The binder covers a patch of the acetolactate synthase small subunit from Oscillospiraceae formed by an exposed β-strand and the helix beside it. The design is an 83-residue minibinder whose fourth strand pairs with the target's strand, while its second helix lies against the target's helix.

Target: MELRPVKFDMQGAFLMEQKQTITLVVKNHPGVLLRITGLFTRRGFNIDSLTAFPDEKKEFTTMTITTYGDDATAKQIIRQVNKVQEVVASDLKAGEA

Starting binder: SLSPAELEAREARERMELFKAALEASGKLKAEDGTIITLQKDKNGNVEVTDDKGKQLLLASKDYVEAGIQVIMKQFPNVQAAQ

A model of the two together, with the target as the first chain:
């Protein structure tokens, strides 16, 4: 499913939803992948792609999640992700063309 | 008779088994909107799901097969075997 809606503001300029890439390092506890992805789905954000791989010792997992949304929405998601106890590091990158 | 919760649980199990069978057969599922998704294991046993435009929807370690499938099932709640 392609999810690239175009919106217009009150001045007639259209607002772009952008690809937002969120990279997380999380403690490898049971259910952490579904807990993290649930933050996206419960708020109505489609996950465009997901990668999830543990390190060699299986103590941490690196997750990469892409979604389409505006910057304010992406910042809200990152704030919620950072409240999760298992999240050790997070990064948000917007604007891949 | 099954309660609504018991019906939902049975349907979820049946969908999980459909996705697992597709994964083992390197098969295809068809979503409600017509999108064809392909499920396969790569050479390292990782779970890969791609759509019919070649977009990688999921690439996850074999440690996350069921969790990865559950993420895809939420994105494609009504699927059928395509082949």
């Amino acid at each position: 499913m392609e999810l690239r809606p175009v919106k217009f503001d009150m001045q007639g300029a259209f607002l772009m939803e952008q690809k937002q890439t969120i990279t997380l390092v999380v403690k490898n506890h049971p259910g952490v992948l579904l807990r993290i992805t649930g933050l996206f789905t419960r708020r109505g954000f489609n996950i465009d792609s997901l990668t999830a791989f543990p390190d060699e010792k299986k103590e941490f997992t690196t997750m990469t999640i892409t979604t389409y949304g505006d910057d304010a929405t992406a910042k809200q998601i990152i704030r919620q992700v950072n409240k999760v106890q298992e999240v050790v590091a997070s990064d948000l990158k917007a604007g891949e063309a | 008779s099954l309660s609504p919760a018991e019906l939902e649980a049975r349907e979820a199990r049946e969908r999980m088994e459909l996705f697992k069978a597709a994964l083992e057969a390197s098969g295809k599922l068809k979503a409600e909107d017509g999108t064809i998704i392909t499920l396969q294991k790569d050479k390292n046993g990782n779970v890969e799901v791609t759509d019919d435009k070649g977009k990688q929807l999921l690439l996850a370690s074999k440690d996350y097969v069921e969790a990865g499938i559950q993420v895809i099932m939420k994105q494609f709640p009504n699927v059928q075997a395509a082949q």

All structures and binding changes here come from computation, not from measurement at the bench. Each variant is built on the best design so far, the incumbent, and compared with it.

## Variant 1: K53L and Y64F

Both mutations fall in binder loops. Lys53 has no consistent target contact, while Tyr64 hydrogen-bonds to the target's Asn28 and Thr61 and rests on its Leu33, Ala52 and Thr61. The pair is likely very detrimental to binding relative to the incumbent. No reliable pose emerges. Phenylalanine lacks tyrosine's hydroxyl and leucine makes a charged site greasy, but the two effects cannot be separated.

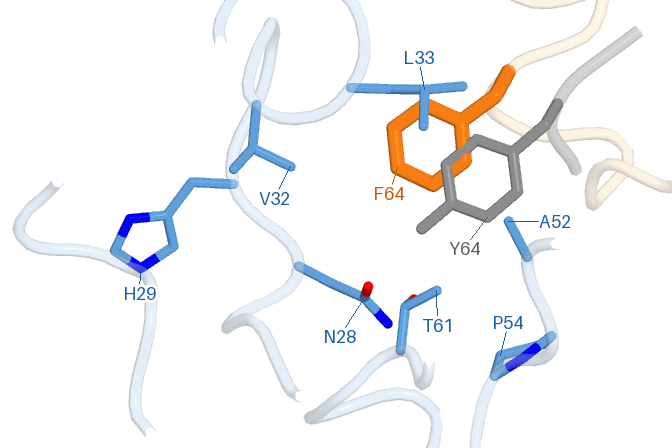
Y64F near the target's Asn28, Leu33, Ala52 and Thr61, with the old side chain gray, the new one orange and target residues blue. Here and below, any dashes link polar atoms that lie close in one sampled model; only those that persist from model to model count as bonds in the text.

## Variant 2: D63I and Y64R

The binder's Asp63 forms a salt bridge with the target's Lys58, and Tyr64 sits next to it in the loop. Replacing both is predicted to weaken affinity sharply. The binder's placement becomes uncertain. Removing a negative charge and adding a positive one near a target lysine may be unfavorable.

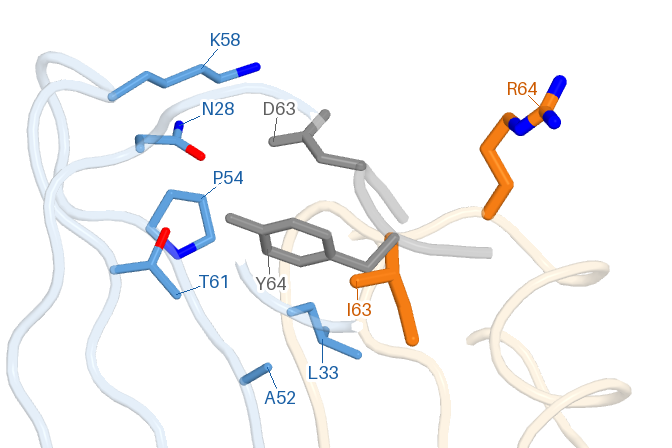
Y64R and D63I, overlaid on the earlier pose, near the target's Asn28, Leu33 and Lys58.

## Variant 3: L57N

Leu57, in the binder's fourth strand, pairs through its backbone with the target's Leu50. With L57N applied, predicted binding is greatly reduced. No dependable complex results. Asparagine keeps the same backbone groups but favors strands less, so it may unsettle the pairing.

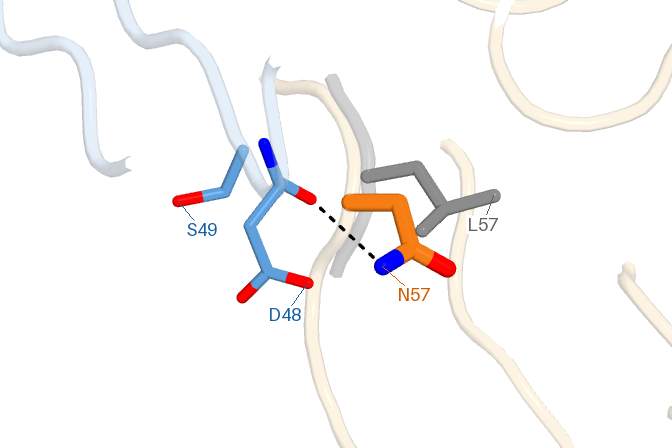
L57N beside the target's Asp48 and Ser49.

## Variant 4: L58N and L59F

In the same binder strand, Leu58 leans on the target's Leu50, while Leu59 makes backbone hydrogen bonds to the target's Leu50 and Ala52 and touches its Phe53. In the model, this variant's binding is severely impaired. The pose is unresolved. Either a polar group against Leu50 or a bulky ring beside Phe53 could be responsible.

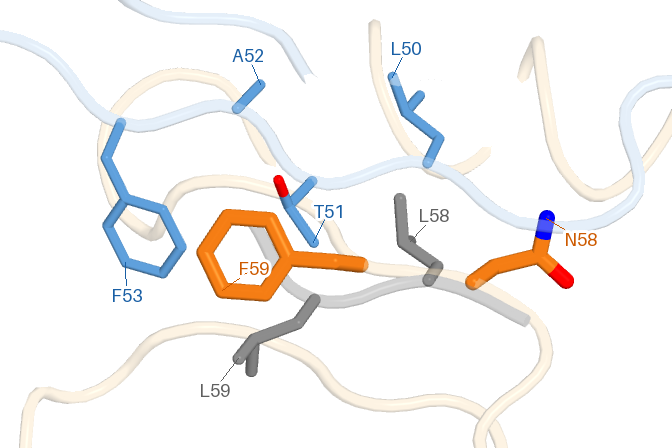
L59F and L58N, overlaid on the earlier pose, with the target's Leu50, Thr51, Ala52 and Phe53.

## Variant 5: L58F and S61A

The binder's Leu58, which meets the target's Leu50, changes along with Ser61, a loop residue that bonds backbone to backbone with the target's Ala52 and touches its Phe53 and Pro54. Following these mutations, the target is expected to be bound less well than by the incumbent. The model settles on no clear arrangement. The ring may crowd Leu50, or the loop may miss serine's hydroxyl.

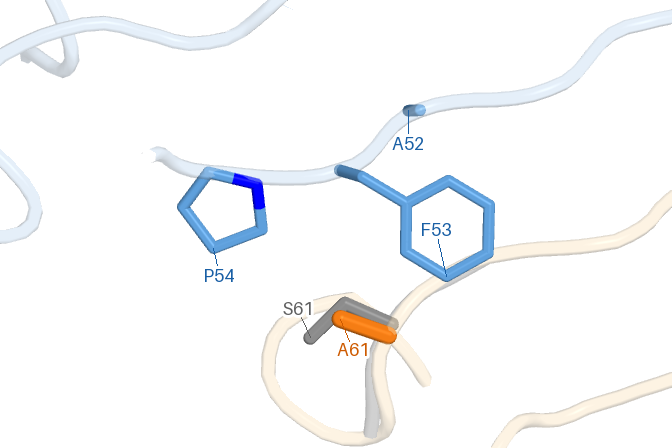
S61A beside the target's Ala52, Phe53 and Pro54.

## Variant 6: A60I

Ala60, in the binder's fourth strand, only grazes the target's Ala52 and Phe53. A60I is a large predicted loss for binding. No trustworthy pose remains. Alanine's slight contact does not explain this, though there may be no room for a branched side chain.

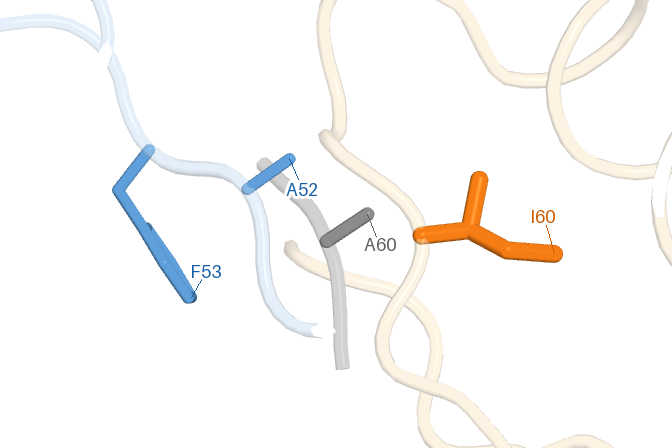
A60I, overlaid on the earlier pose, near the target's Ala52 and Phe53.

## Variant 7: A67F

Ala67, in the binder's second helix, faces the target's Leu33 and Leu34. A67F is likely highly beneficial for binding, and it is carried forward in the new incumbent.

Phe67 keeps both contacts and reaches the target's Thr37 and Leu50. Elsewhere, the binder's Tyr64 picks up the target's Phe53, and the binder's Val71 lets go of Thr37. The ring probably fills a hydrophobic hollow between the target's helix and strand that alanine's methyl group leaves empty.

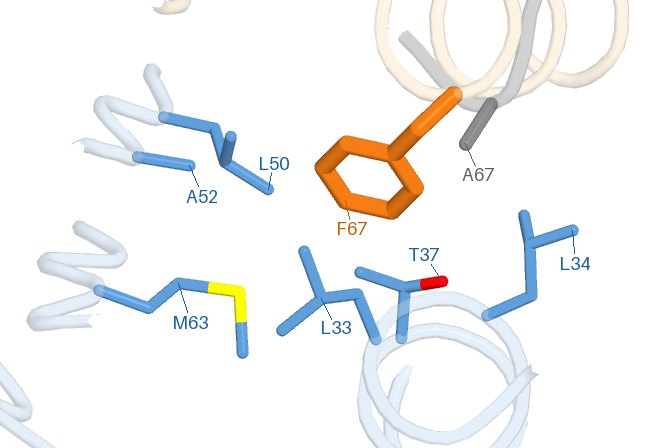
A67F among the target's Leu33, Leu34, Thr37, Leu50, Ala52 and Met63.

## Variant 8: V71L

A turn further along the binder's helix, Val71 touches the target's Leu50. V71L markedly weakens computed affinity. Leucine still reaches Leu50, and the binder's Leu59 gains the target's Thr51, but the binder's Lys74 loses the target's Thr41. The longer side chain may nudge the two helices apart.

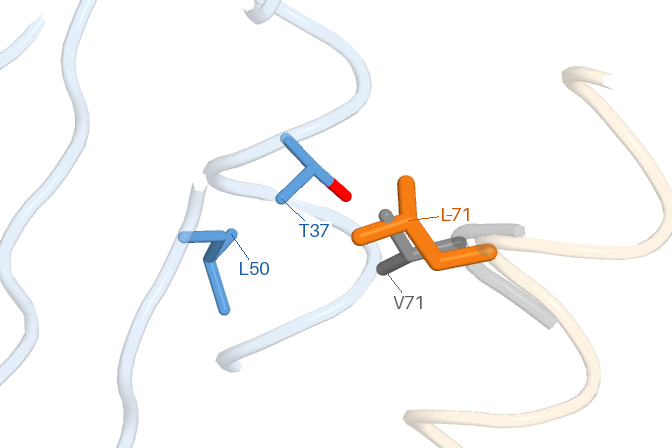
V71L with the target's Thr37 and Leu50.

## Variant 9: D63L and Y64N

The binder's Asp63 still pairs with the target's Lys58. Tyr64 retains its hydrogen bonds and now lies against the target's Leu33, Ala52, Phe53, Pro54 and Thr61. With both replaced, modelled binding is much reduced. The docking is uncertain. Leucine cannot form the salt bridge, and asparagine offers little to the nonpolar patch, so either could contribute.

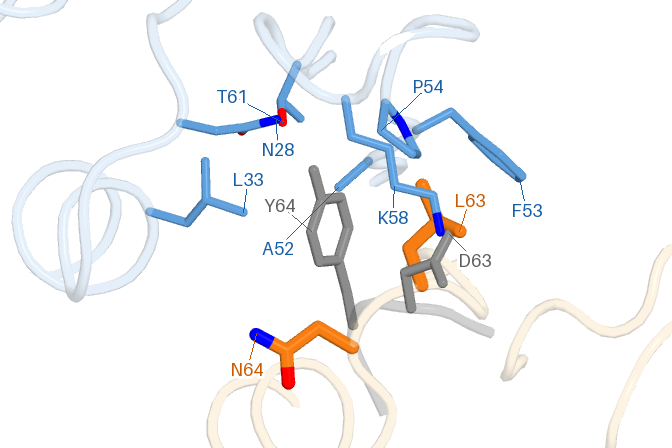
Y64N and D63L, overlaid on the earlier pose, near the target's Asn28, Leu33, Phe53 and Lys58.

## Variant 10: L58K and F67Y

The binder's Leu58 and Phe67 both touch the target's Leu50, and Phe67 also meets its Leu33, Leu34, Thr37 and Met63. Binding by this variant is predicted to be badly impaired. No convincing pose is found. Both mutations bring polar groups into a greasy region, where shedding water is probably costly.

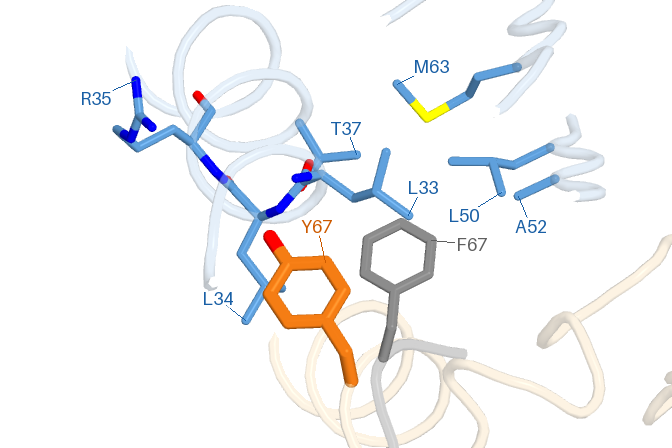
F67Y, overlaid on the earlier pose, among the target's Leu33, Leu34, Thr37, Leu50 and Met63.

## Variant 11: L58M and L59F

These binder strand leucines normally rest on the target's Leu50 and Phe53, respectively. After the mutations, the target is expected to be bound far worse than by the incumbent. The complex is poorly defined. Both replacements are hydrophobic, which points to shape. L59F also appears in variant 4, but neither case isolates it.

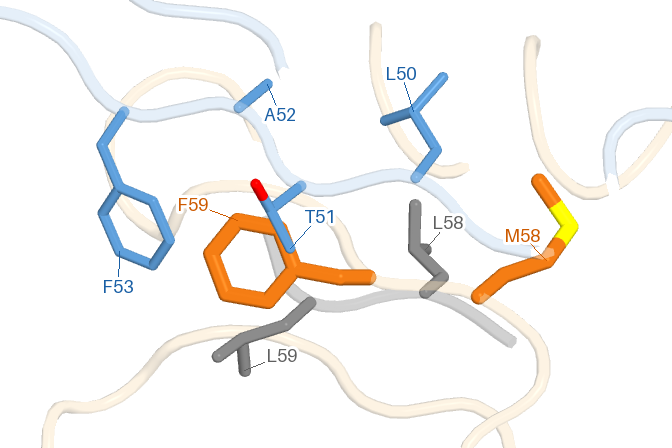
L59F and L58M, overlaid on the earlier pose, with the target's Leu50, Thr51, Ala52 and Phe53.

## Variant 12: L59M

Here the binder's Leu59, paired with the target's Leu50 and Ala52 and touching its Phe53, changes alone. L59M is a major loss for computed binding. Methionine preserves all these interactions and adds the target's Thr51, so the contacts do not account for the drop. Its greater flexibility may be a cost.

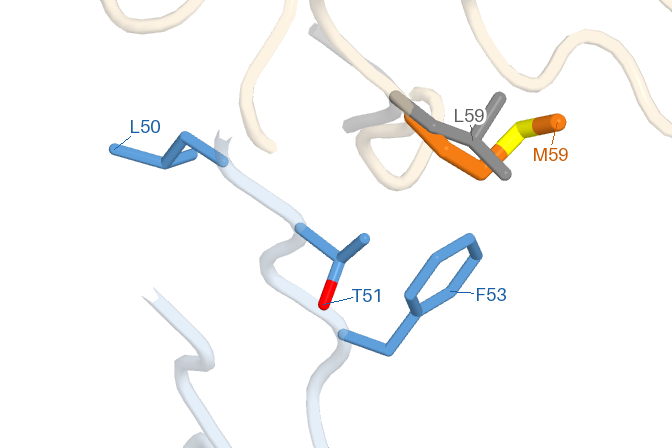
L59M beside the target's Leu50, Thr51 and Phe53.

## Variant 13: L58I

The binder's Leu58, set against the target's Leu50, becomes its isomer. L58I is likely about neutral for binding, and the incumbent keeps leucine. Isoleucine makes the same contact, presumably because it matches leucine in size and hydrophobicity and suits a strand.

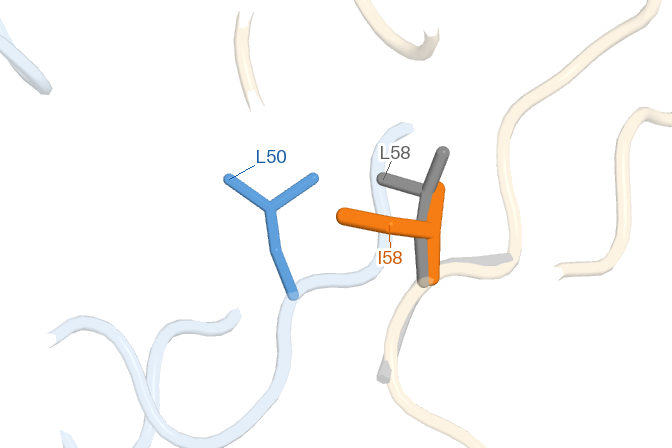
L58I against the target's Leu50.

## Variant 14: L57M and L59V

The binder's Leu57 and Leu59 both pair with the target's strand, and Leu59 also meets its Phe53. These mutations are predicted to lower affinity substantially. The backbone hydrogen bonds and the Phe53 contact survive, and Val59 adds the target's Thr51. The contacts again offer no explanation, but intact strand pairing appears insufficient by itself.

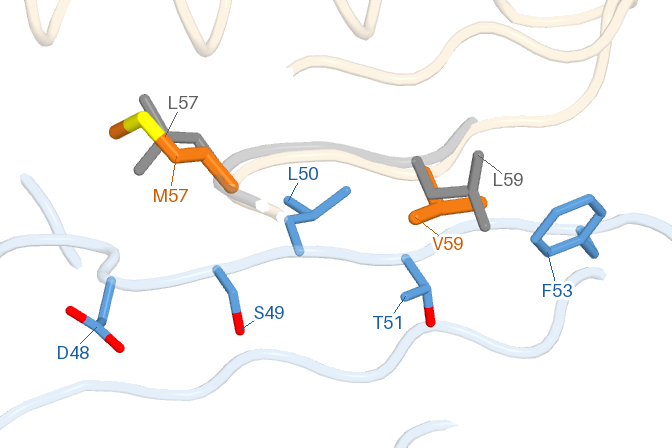
L59V and L57M along the target's Asp48, Ser49, Leu50, Thr51 and Phe53.

## Variant 15: Y64L and Q75R

The binder's Tyr64 bonds to the target's Asn28 and Thr61 and spreads over the patch around its Leu33 and Ala52. Gln75, in the binder's second helix, hydrogen-bonds to the backbone of the target's Ile47. With both mutations applied, binding is presumably enhanced, and both pass into the new incumbent.

Leu64 touches only Leu33 and Ala52, so tyrosine's hydrogen bonds appear dispensable in this setting. Arg75 bonds to the target backbone at both Ile47 and Asp48, plausibly helped by its longer reach. Neither mutation is tested alone, so the gain belongs to the pair.

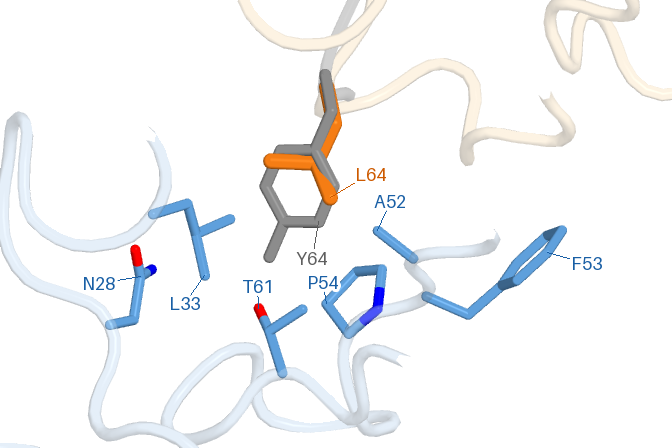
Y64L near the target's Asn28, Leu33, Ala52, Phe53, Pro54 and Thr61.

## Variant 16: K55R and F67L

The binder's loop residue Lys55 forms a salt bridge with the target's Asp48, and Phe67 sits between the target's helix and strand. Modelled binding for this variant is heavily impaired. The binder finds no well-defined position. Arginine keeps the charge, so leucine underfilling the hollow is a plausible cause, although K55R is not ruled out.

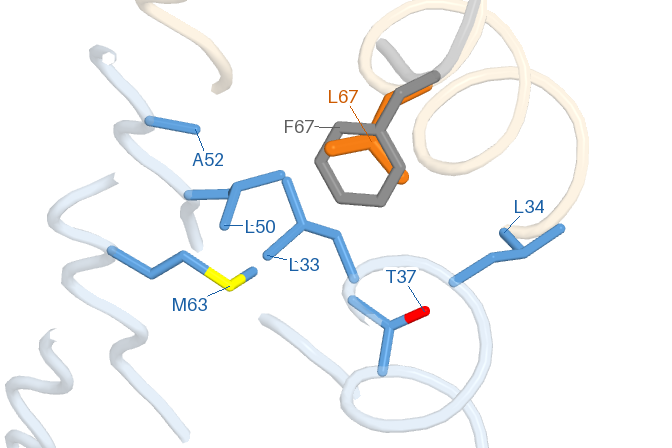
F67L among the target's Leu33, Leu34, Thr37, Leu50, Ala52 and Met63.

## Variant 17: Q56T and D63Q

The binder's loop residue Gln56 brushes the target's Ser49 and Thr51, while Asp63 pairs with the target's Lys58. Following these mutations, the target is predicted to be bound much more weakly than by the incumbent. Thr56 only skims Ser49, and Gln63 touches Lys58 without a salt bridge. Every variant that removes Asp63 fares poorly, suggesting that its charge matters, but each carries another mutation too.

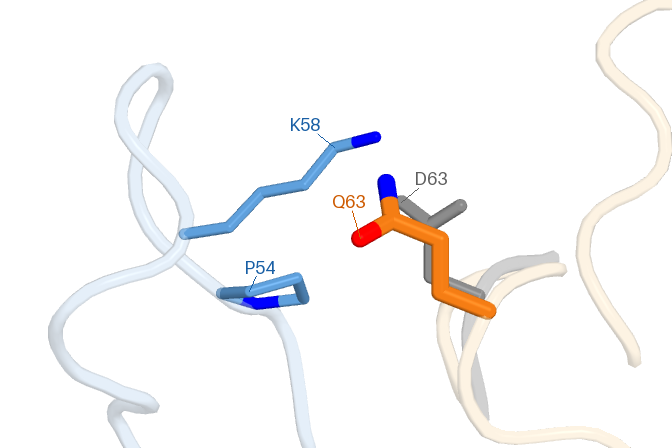
D63Q near the target's Pro54 and Lys58.

## The final design

Variant 15 is the best overall, carrying Y64L, A67F and Q75R. Its modelled interface is confident, and its predicted binding is far better than that of the starting design.

Final binder: SLSPAELEAREARERMELFKAALEASGKLKAEDGTIITLQKDKNGNVEVTDDKGKQLLLASKDLVEFGIQVIMKRFPNVQAAQ

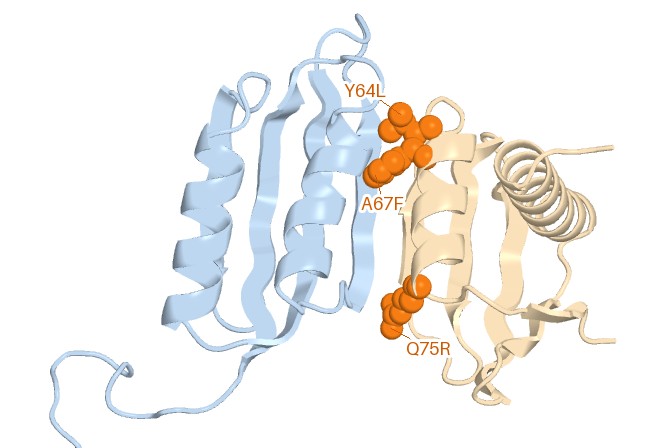
The final complex, with the target pale blue, the binder pale orange and side chains that differ from the start as orange spheres.

## What this target wants

The predictions favor a binder that pairs with the target's strand at Leu50 and Ala52 and fills the adjacent hydrophobic hollow. Phenylalanine at binder position 67, reaching the target's Leu33, Leu34, Thr37, Leu50 and Met63, gives the clearest gain. Along the binder's strand, they favor leucine at 57 and 59, leucine or isoleucine at 58, and a small alanine at 60. Compact valine suits binder position 71.

At the rim, the favored design keeps salt bridges from its Lys55 to the target's Asp48 and from its Asp63 to the target's Lys58. It also combines a nonpolar Leu64 with an Arg75 that bonds to the target's backbone.

The predictions argue against extra bulk at binder positions 60 and 71, asparagine at 57, and even a mild change to methionine at 59. Less certainly, since the evidence comes from paired mutations, they discourage polar groups at 58 or 67, a smaller side chain at 67, and removal of the charge at 63.